A minibinder against flavin reductase from Micromonospora sp. KC207

Target sequence (flavin reductase, possibly a single domain of it): MRPVGPAVSAAGHAAGSPDWLCRRCAQPWPCAELRATPELLAVVSALMTTAIRDFRGRPGGPEPIEVVRRFLWWLPVSHDEARAIALRMR

Starting binder sequence (94 residues): MSAEDYLYLAKILLRKFVEQREKYKGKKLSKEATKQFILIYIGWKQMTDILENKPYDELSEKQKKALEFISKQREKEFGEMDKFYREFKKKYLQ

Predicted structure:
Amino acid sequence: MRPVGPAVSAAGHAAGSPDWLCRRCAQPWPCAELRATPELLAVVSALMTTAIRDFRGRPGGPEPIEVVRRFLWWLPVSHDEARAIALRMR
Amino acid sequence: MSAEDYLYLAKILLRKFVEQREKYKGKKLSKEATKQFILIYIGWKQMTDILENKPYDELSEKQKKALEFISKQREKEFGEMDKFYREFKKKYLQ
């Protein structure tokens, strides 16, 4: 399985698909190192659709709203707004 | 993500920026609120830059009009933010 978004990393902190764990620190991606890299906000958000798809078939995976909040960690959205984004991106 | 998806998110980011500005109008901003303003601006700028870098002849007329609207709103809503972007970045985002 190829890493998702081959150019989306910070100091080797890249996501793997389909578990979306950081390949360097094993924390949920985007991890703290990624979140400290504001140059990557848009490209990280571009991966939401892929992450939602990857988690859809996995027991215990985050729901689409949780993925939206995780990949858009920097955006203060209401529950209704996160739900609308999740429905759009699924 | 498609160009339509970037446009959708860019419009949400613009709305969130305006909402946050009105919420905090006349109030002293916390460090966290200031960081959120800067990150919303940065995310919006990155998404609109992606749209503006697409070959112009690959965009539909609706997409071209939406990009023109977003570019005009960039000047209107974010113009002063560009003046302070580098300073705020170092102070609040390291």

The site on the target combined helices and loops. On one side, a loop at Pro38 to Leu40 led into a helix bearing Leu41, Ala42, Ser45 and Ala46. On the other, a largely hydrophobic loop containing Trp74, Leu75 and Pro76 led into a helix bearing Glu81, Ile85, Arg88 and Met89. The binder's first helix lay mainly against the latter region, while its second helix reached both the target's Trp74 loop and the stretch from Pro38 to Ala42. Every structure and binding outcome here was computed, and none was measured.

Trial 1. The changes Tyr6Asp/Gln46Arg were made to the starting binder, and the predicted outcome was a large decline in binding. Gln46, in the binder's second helix, had hydrogen-bonded to the target backbone at Pro38, Glu39, Leu41 and Ala42, whereas arginine only rested against Ala42. In the first helix, Asp6 lost the tyrosine's glancing contact with target Ala42 and Ala46. The missing hydrogen bonds were a likely cause, although the two changes were not separated.

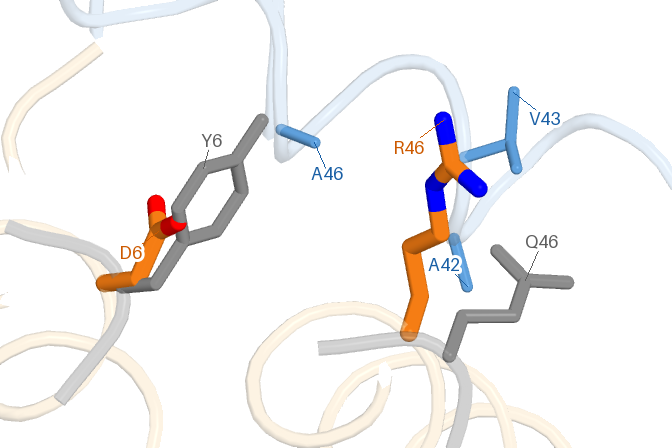
Tyr6Asp/Gln46Arg near target Ala42, Val43 and Ala46, with the old binder laid onto the new pose, old side chains in gray, new ones in orange and target residues in blue. In every panel, a dashed line is a polar contact in that particular model; only those that persist from model to model count as bonds in the text.

Trial 2. When Gln46His/Met47Gln was applied to the binder, predicted binding went down. His46 still touched target Ala42 but made none of the glutamine's backbone hydrogen bonds, so being polar was apparently not enough. Next door, Met47 had also lain against Ala42, while the more polar Gln47 only grazed target Ser45. Either loss could have contributed.

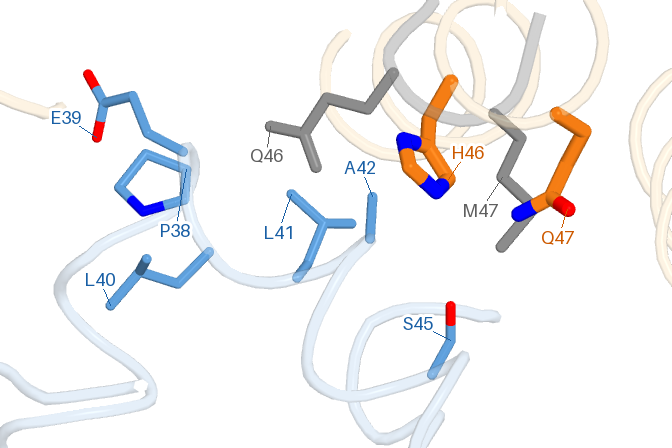
Gln46His/Met47Gln beside target Pro38 to Ala42 and Ser45.

Trial 3. For the Tyr8Asn/Glu19Leu variant, the modelled strength of binding shrank sharply, and the binder could not be placed reliably on the target. Tyr8, in the first helix, had covered target Ile85, Arg88 and Met89, a surface that a small, polar asparagine would be expected to fill poorly. Replacing binder Glu19 removed a negative charge near target Glu81, but any benefit from that could not be seen in this pair.

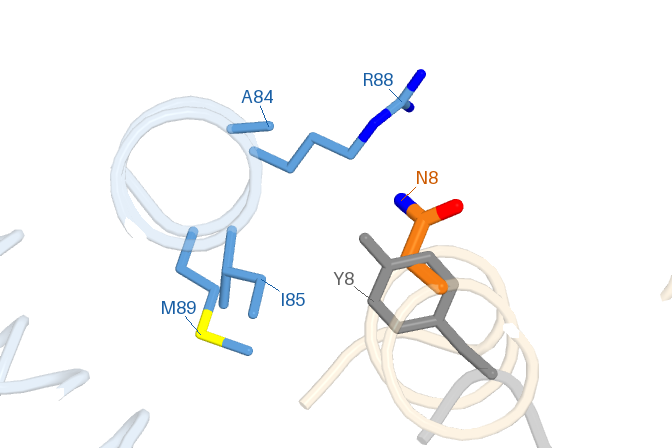
Tyr8Asn with target Ala84, Ile85, Arg88 and Met89.

Trial 4. Relative to the best design so far, still the starting one, Gln36Tyr did not appreciably alter the predicted association. This second-helix glutamine had touched target Pro76, and the larger ring reached Trp74 as well. Other contacts shifted, with binder Ile40 leaving Pro76, which may have offset the gain. The change was not kept.

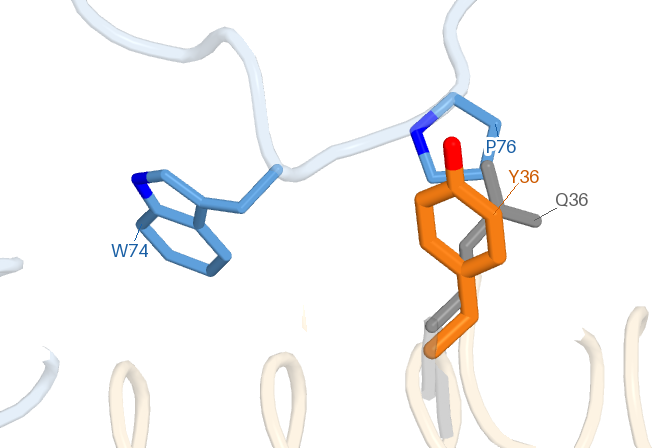
Gln36Tyr beside target Trp74 and Pro76.

Trial 5. The change Gln46Val was made, and the computed outcome was a large decline. Valine stayed in contact with target Ala42, but its hydrocarbon side chain could not hydrogen-bond to the backbone where the target's loop became a helix. Such places expose backbone groups that need polar partners. As a single change, this was more direct evidence that the glutamine mattered, probably by supplying those partners.

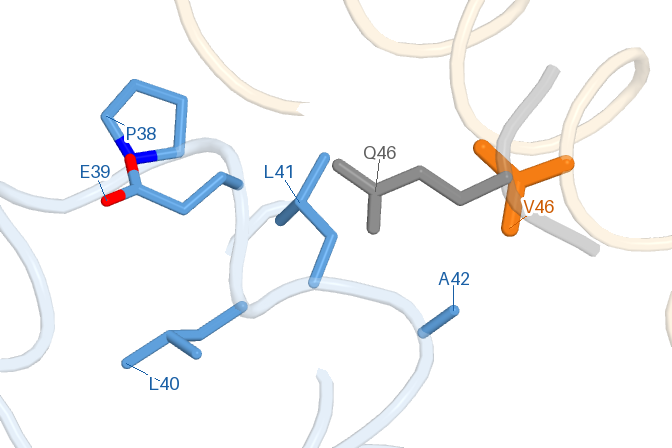
Gln46Val with the target stretch from Pro38 to Ala42.

Trial 6. With Arg15Glu applied, predicted binding stayed about flat. Arg15, in the binder's first helix, had formed a salt bridge with target Glu81, and the glutamate found no lasting contact. That bridge therefore seemed dispensable, perhaps because binder Lys16 also paired with Glu81. The design retained Arg15.

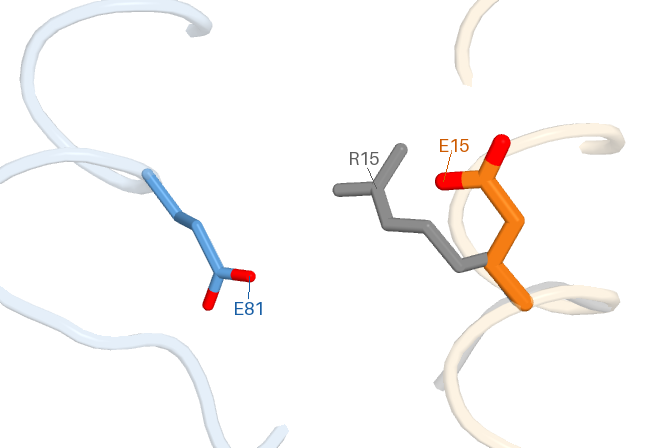
Arg15Glu near target Glu81.

Trial 7. For the Leu13Met variant, the predicted strength of binding grew. Both side chains, projecting from the first helix, sat against target Trp74 and Leu75, and the variant added a backbone hydrogen bond from binder Leu39 to Trp74. The flexible, unbranched methionine may have let this hydrophobic loop settle more comfortably against the binder. Leu13Met was carried forward.

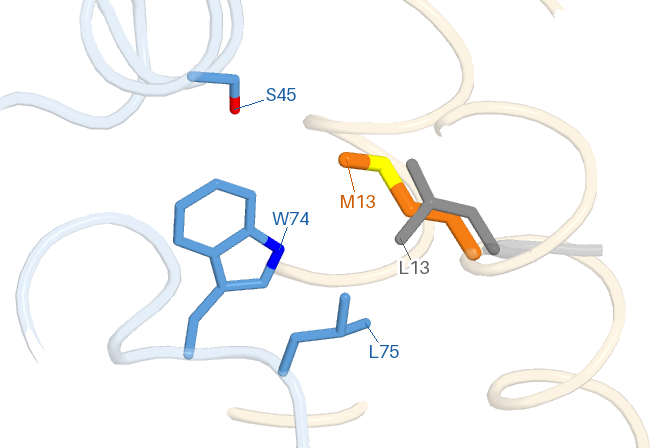
Leu13Met with target Ser45, Trp74 and Leu75.

Trial 8. Relative to the best design so far, now carrying Met13, Gly43Tyr greatly weakened the modelled association. Gly43, in the second helix, had only brushed target Leu41, and with tyrosine no dependable bound arrangement emerged. The likeliest reading was that the helix passed too close to the target here to admit a bulky ring.

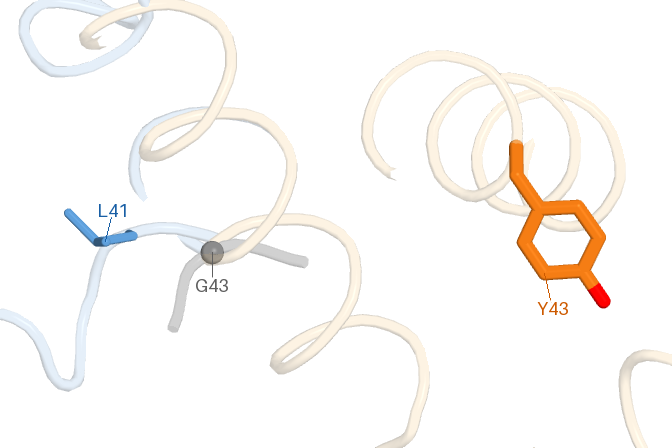
Gly43Tyr near target Leu41, with the variant laid onto the earlier design's pose.

Trial 9. The change Leu9Ser brought a steep decline in predicted binding. Leu9, in the first helix, had made hydrophobic contact with target Met89, and the serine variant had no well-defined position on the target. Serine is both shorter and more polar, so it probably left a poorly filled space in a nonpolar part of the interface.

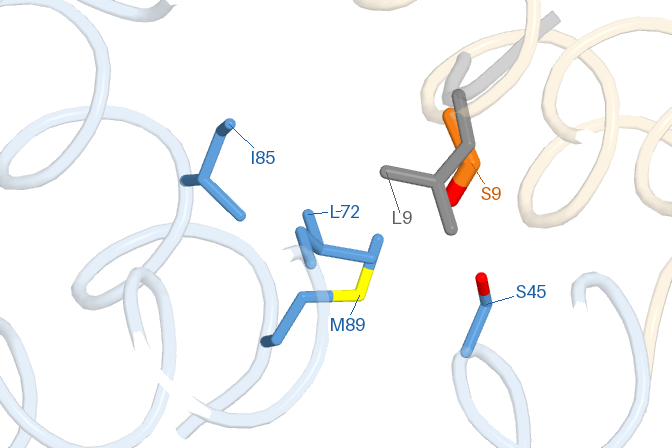
Leu9Ser among target Ser45, Leu72, Ile85 and Met89, with the variant laid onto the earlier design's pose.

Trial 10. When Leu9Ser/Leu93Gln was applied, computed binding went far down, and the binder's placement was again uncertain. Leu93, in the third helix, had rested on target Pro38, so both changes replaced a hydrophobic contact residue with a polar one. Leu9Ser alone had already caused a large drop, which left the effect of Leu93Gln unknown.

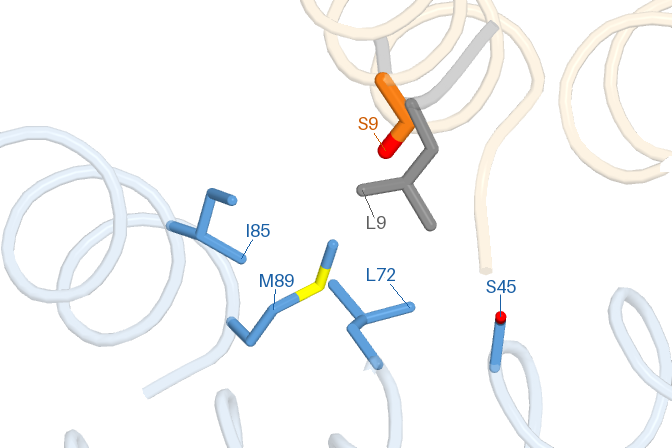
Leu9Ser with target Ser45, Leu72, Ile85 and Met89.

Trial 11. For the Leu9Tyr/Leu39Lys variant, expected binding strength fell heavily, with no trustworthy model of the complex. Leu39, in the second helix, had nestled against target Leu41, Trp73 and Trp74, an unpromising setting for a charged lysine. Tyrosine may also have been too large for the place binder Leu9 occupied beside target Met89. Neither change could be singled out.

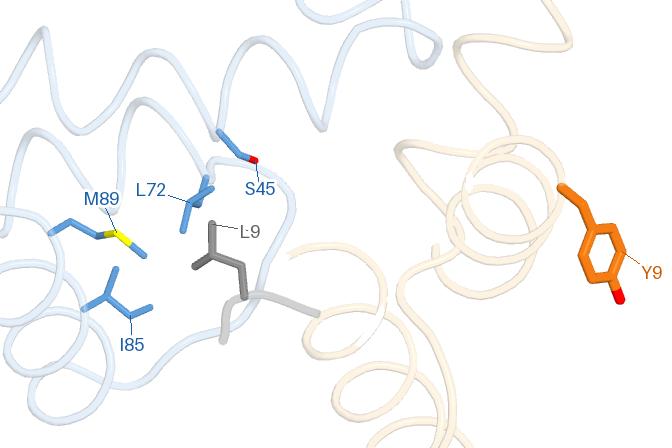
Leu9Tyr among target Ser45, Leu72, Ile85 and Met89, with the variant laid onto the earlier design's pose.

Trial 12. Relative to the best design so far, Glu4Lys/Met47Phe strengthened the predicted association. Where binder Met47 had reached only target Ala42, the phenylalanine ring also met Ser45 and Trp74, spanning helix and loop. In the first helix, Lys4 made a backbone hydrogen bond to target Arg88, which Glu4 had scarcely touched in the Met13 design. Binder Leu9 gained target Ile85, while some loop contacts lapsed, including the hydrogen bond from binder Leu39 to Trp74. The broader aromatic contact was a plausible explanation, but it was not tested alone. Both changes were carried forward.

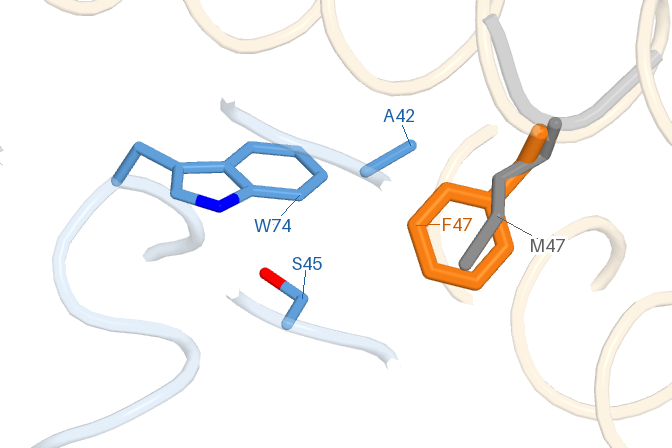
Met47Phe with target Ala42, Ser45 and Trp74.

Trial 13. The changes Glu32Lys/Glu77His were made, and the modelled outcome was a decline. These positions, in the binder's second and third helices, had no consistent contact with the target before or after. The contacts did not explain the result.

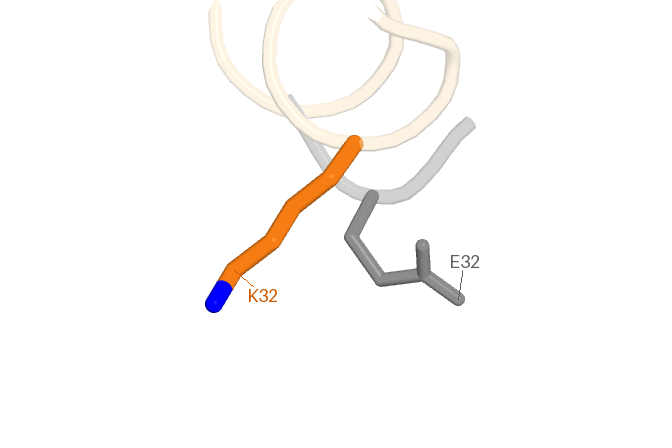
Glu32Lys, with no target residue close enough to be drawn.

Trial 14. When Gln20Trp was applied, predicted binding dropped sharply. Gln20, in the first helix, had lain against target Pro76, whereas tryptophan held no stable contact with the target. Aromatic rings often stack well on proline, but this one may have been too bulky to take the glutamine's place.

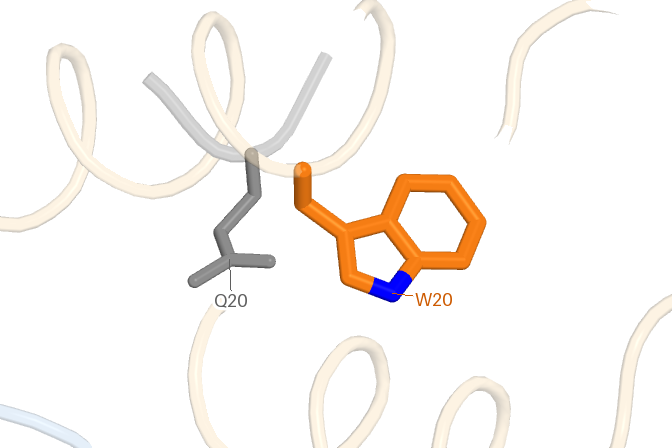
Gln20Trp, with the old binder laid onto the new pose and no target residue near enough to be drawn.

Trial 15. For the Gln46Thr variant, the computed strength of binding shrank. Threonine preserved the contact with target Ala42 but none of the hydrogen bonds to the target backbone, and binder Ile42 came away from target Pro38. Its hydroxyl presumably sat too close to the binder helix to reach the groups that the longer glutamine had engaged.

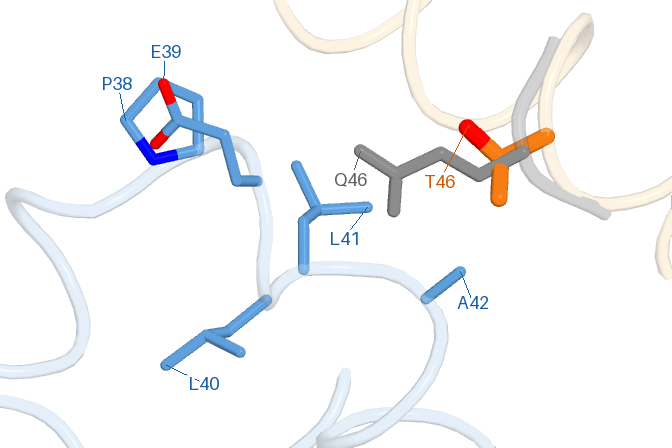
Gln46Thr beside target Pro38 to Ala42.

Trial 16. Relative to the best design so far, Lys4Asp/Tyr6Lys greatly weakened the predicted association. Asp4 kept the backbone hydrogen bond to target Arg88, so that bond did not require lysine. Lys6 lost the contact that Tyr6 had made with target Ala46, and binder Ile42 again left target Pro38. This suggested a role for the tyrosine, though the charge reversal at binder position 4 could also have mattered.

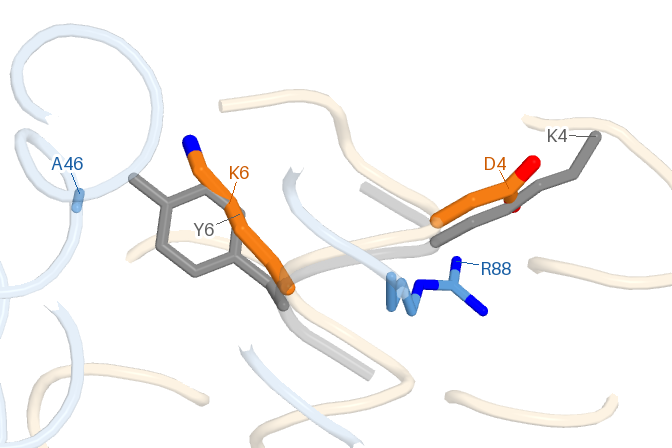
Lys4Asp/Tyr6Lys with target Ala46 and Arg88.

Trial 17. The change Gln46Ile was made, and predicted binding declined. Like the other replacements at this position, isoleucine touched target Ala42 without hydrogen-bonding to the backbone around it. Binder Tyr6, Gln20 and Ile42 also lost their respective contacts with target Ala46, Pro76 and Pro38, suggesting that the glutamine helped seat the binder as a whole.

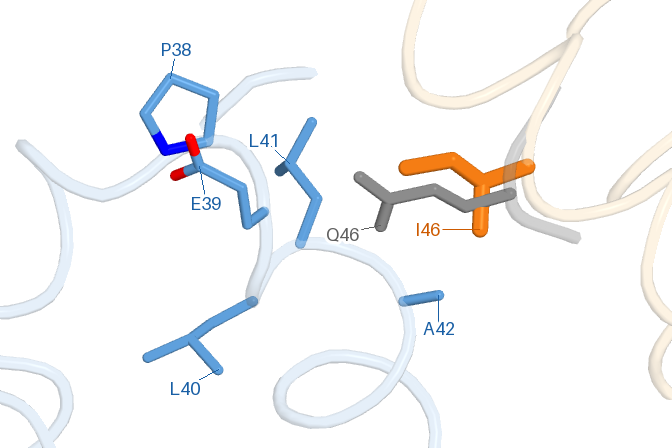
Gln46Ile with target Pro38 to Ala42.

The best design overall was that of trial 12, carrying Glu4Lys/Leu13Met/Met47Phe. It was predicted to bind far better than the starting binder, and its interface was modelled with confidence.

Final binder sequence: MSAKDYLYLAKIMLRKFVEQREKYKGKKLSKEATKQFILIYIGWKQFTDILENKPYDELSEKQKKALEFISKQREKEFGEMDKFYREFKKKYLQ

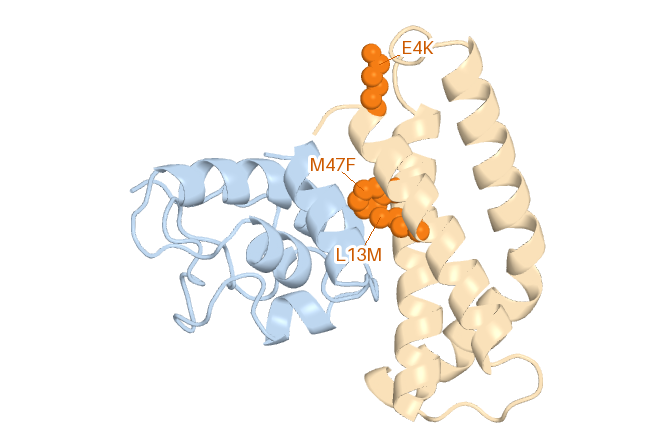
The whole final complex, with the target in pale blue, the binder in pale orange and the side chains changed by Glu4Lys/Leu13Met/Met47Phe as orange spheres.

The predictions favored a binder with a precise polar anchor and well-fitted hydrophobic contacts. The anchor was binder Gln46, whose amide engaged the target backbone between Pro38 and Ala42. Valine, threonine and isoleucine each fared worse, as did the pairs containing arginine or histidine. Against target Trp74 and Leu75, methionine was preferred to leucine at binder position 13. Phenylalanine at 47, reaching target Ala42, Ser45 and Trp74, was favored together with lysine at 4. Beside target Ile85 and Met89, the models favored a medium-sized hydrophobic side chain, leucine, at binder position 9. They also supported keeping the binder's aromatic Tyr6 and Tyr8 and its nonpolar Leu39, although that evidence came only from paired changes.

Binder positions 15 and 36 each tolerated the one substitution tried, while Lys16, which engaged target Glu81 and the Pro76 backbone, was never varied. Replacing binder Glu32 and Glu77 together was disfavored despite their lack of steady target contacts. Above all, the predictions argued against bulky rings at binder Gly43 or Gln20, a small polar residue at Leu9, and giving up the glutamine at position 46.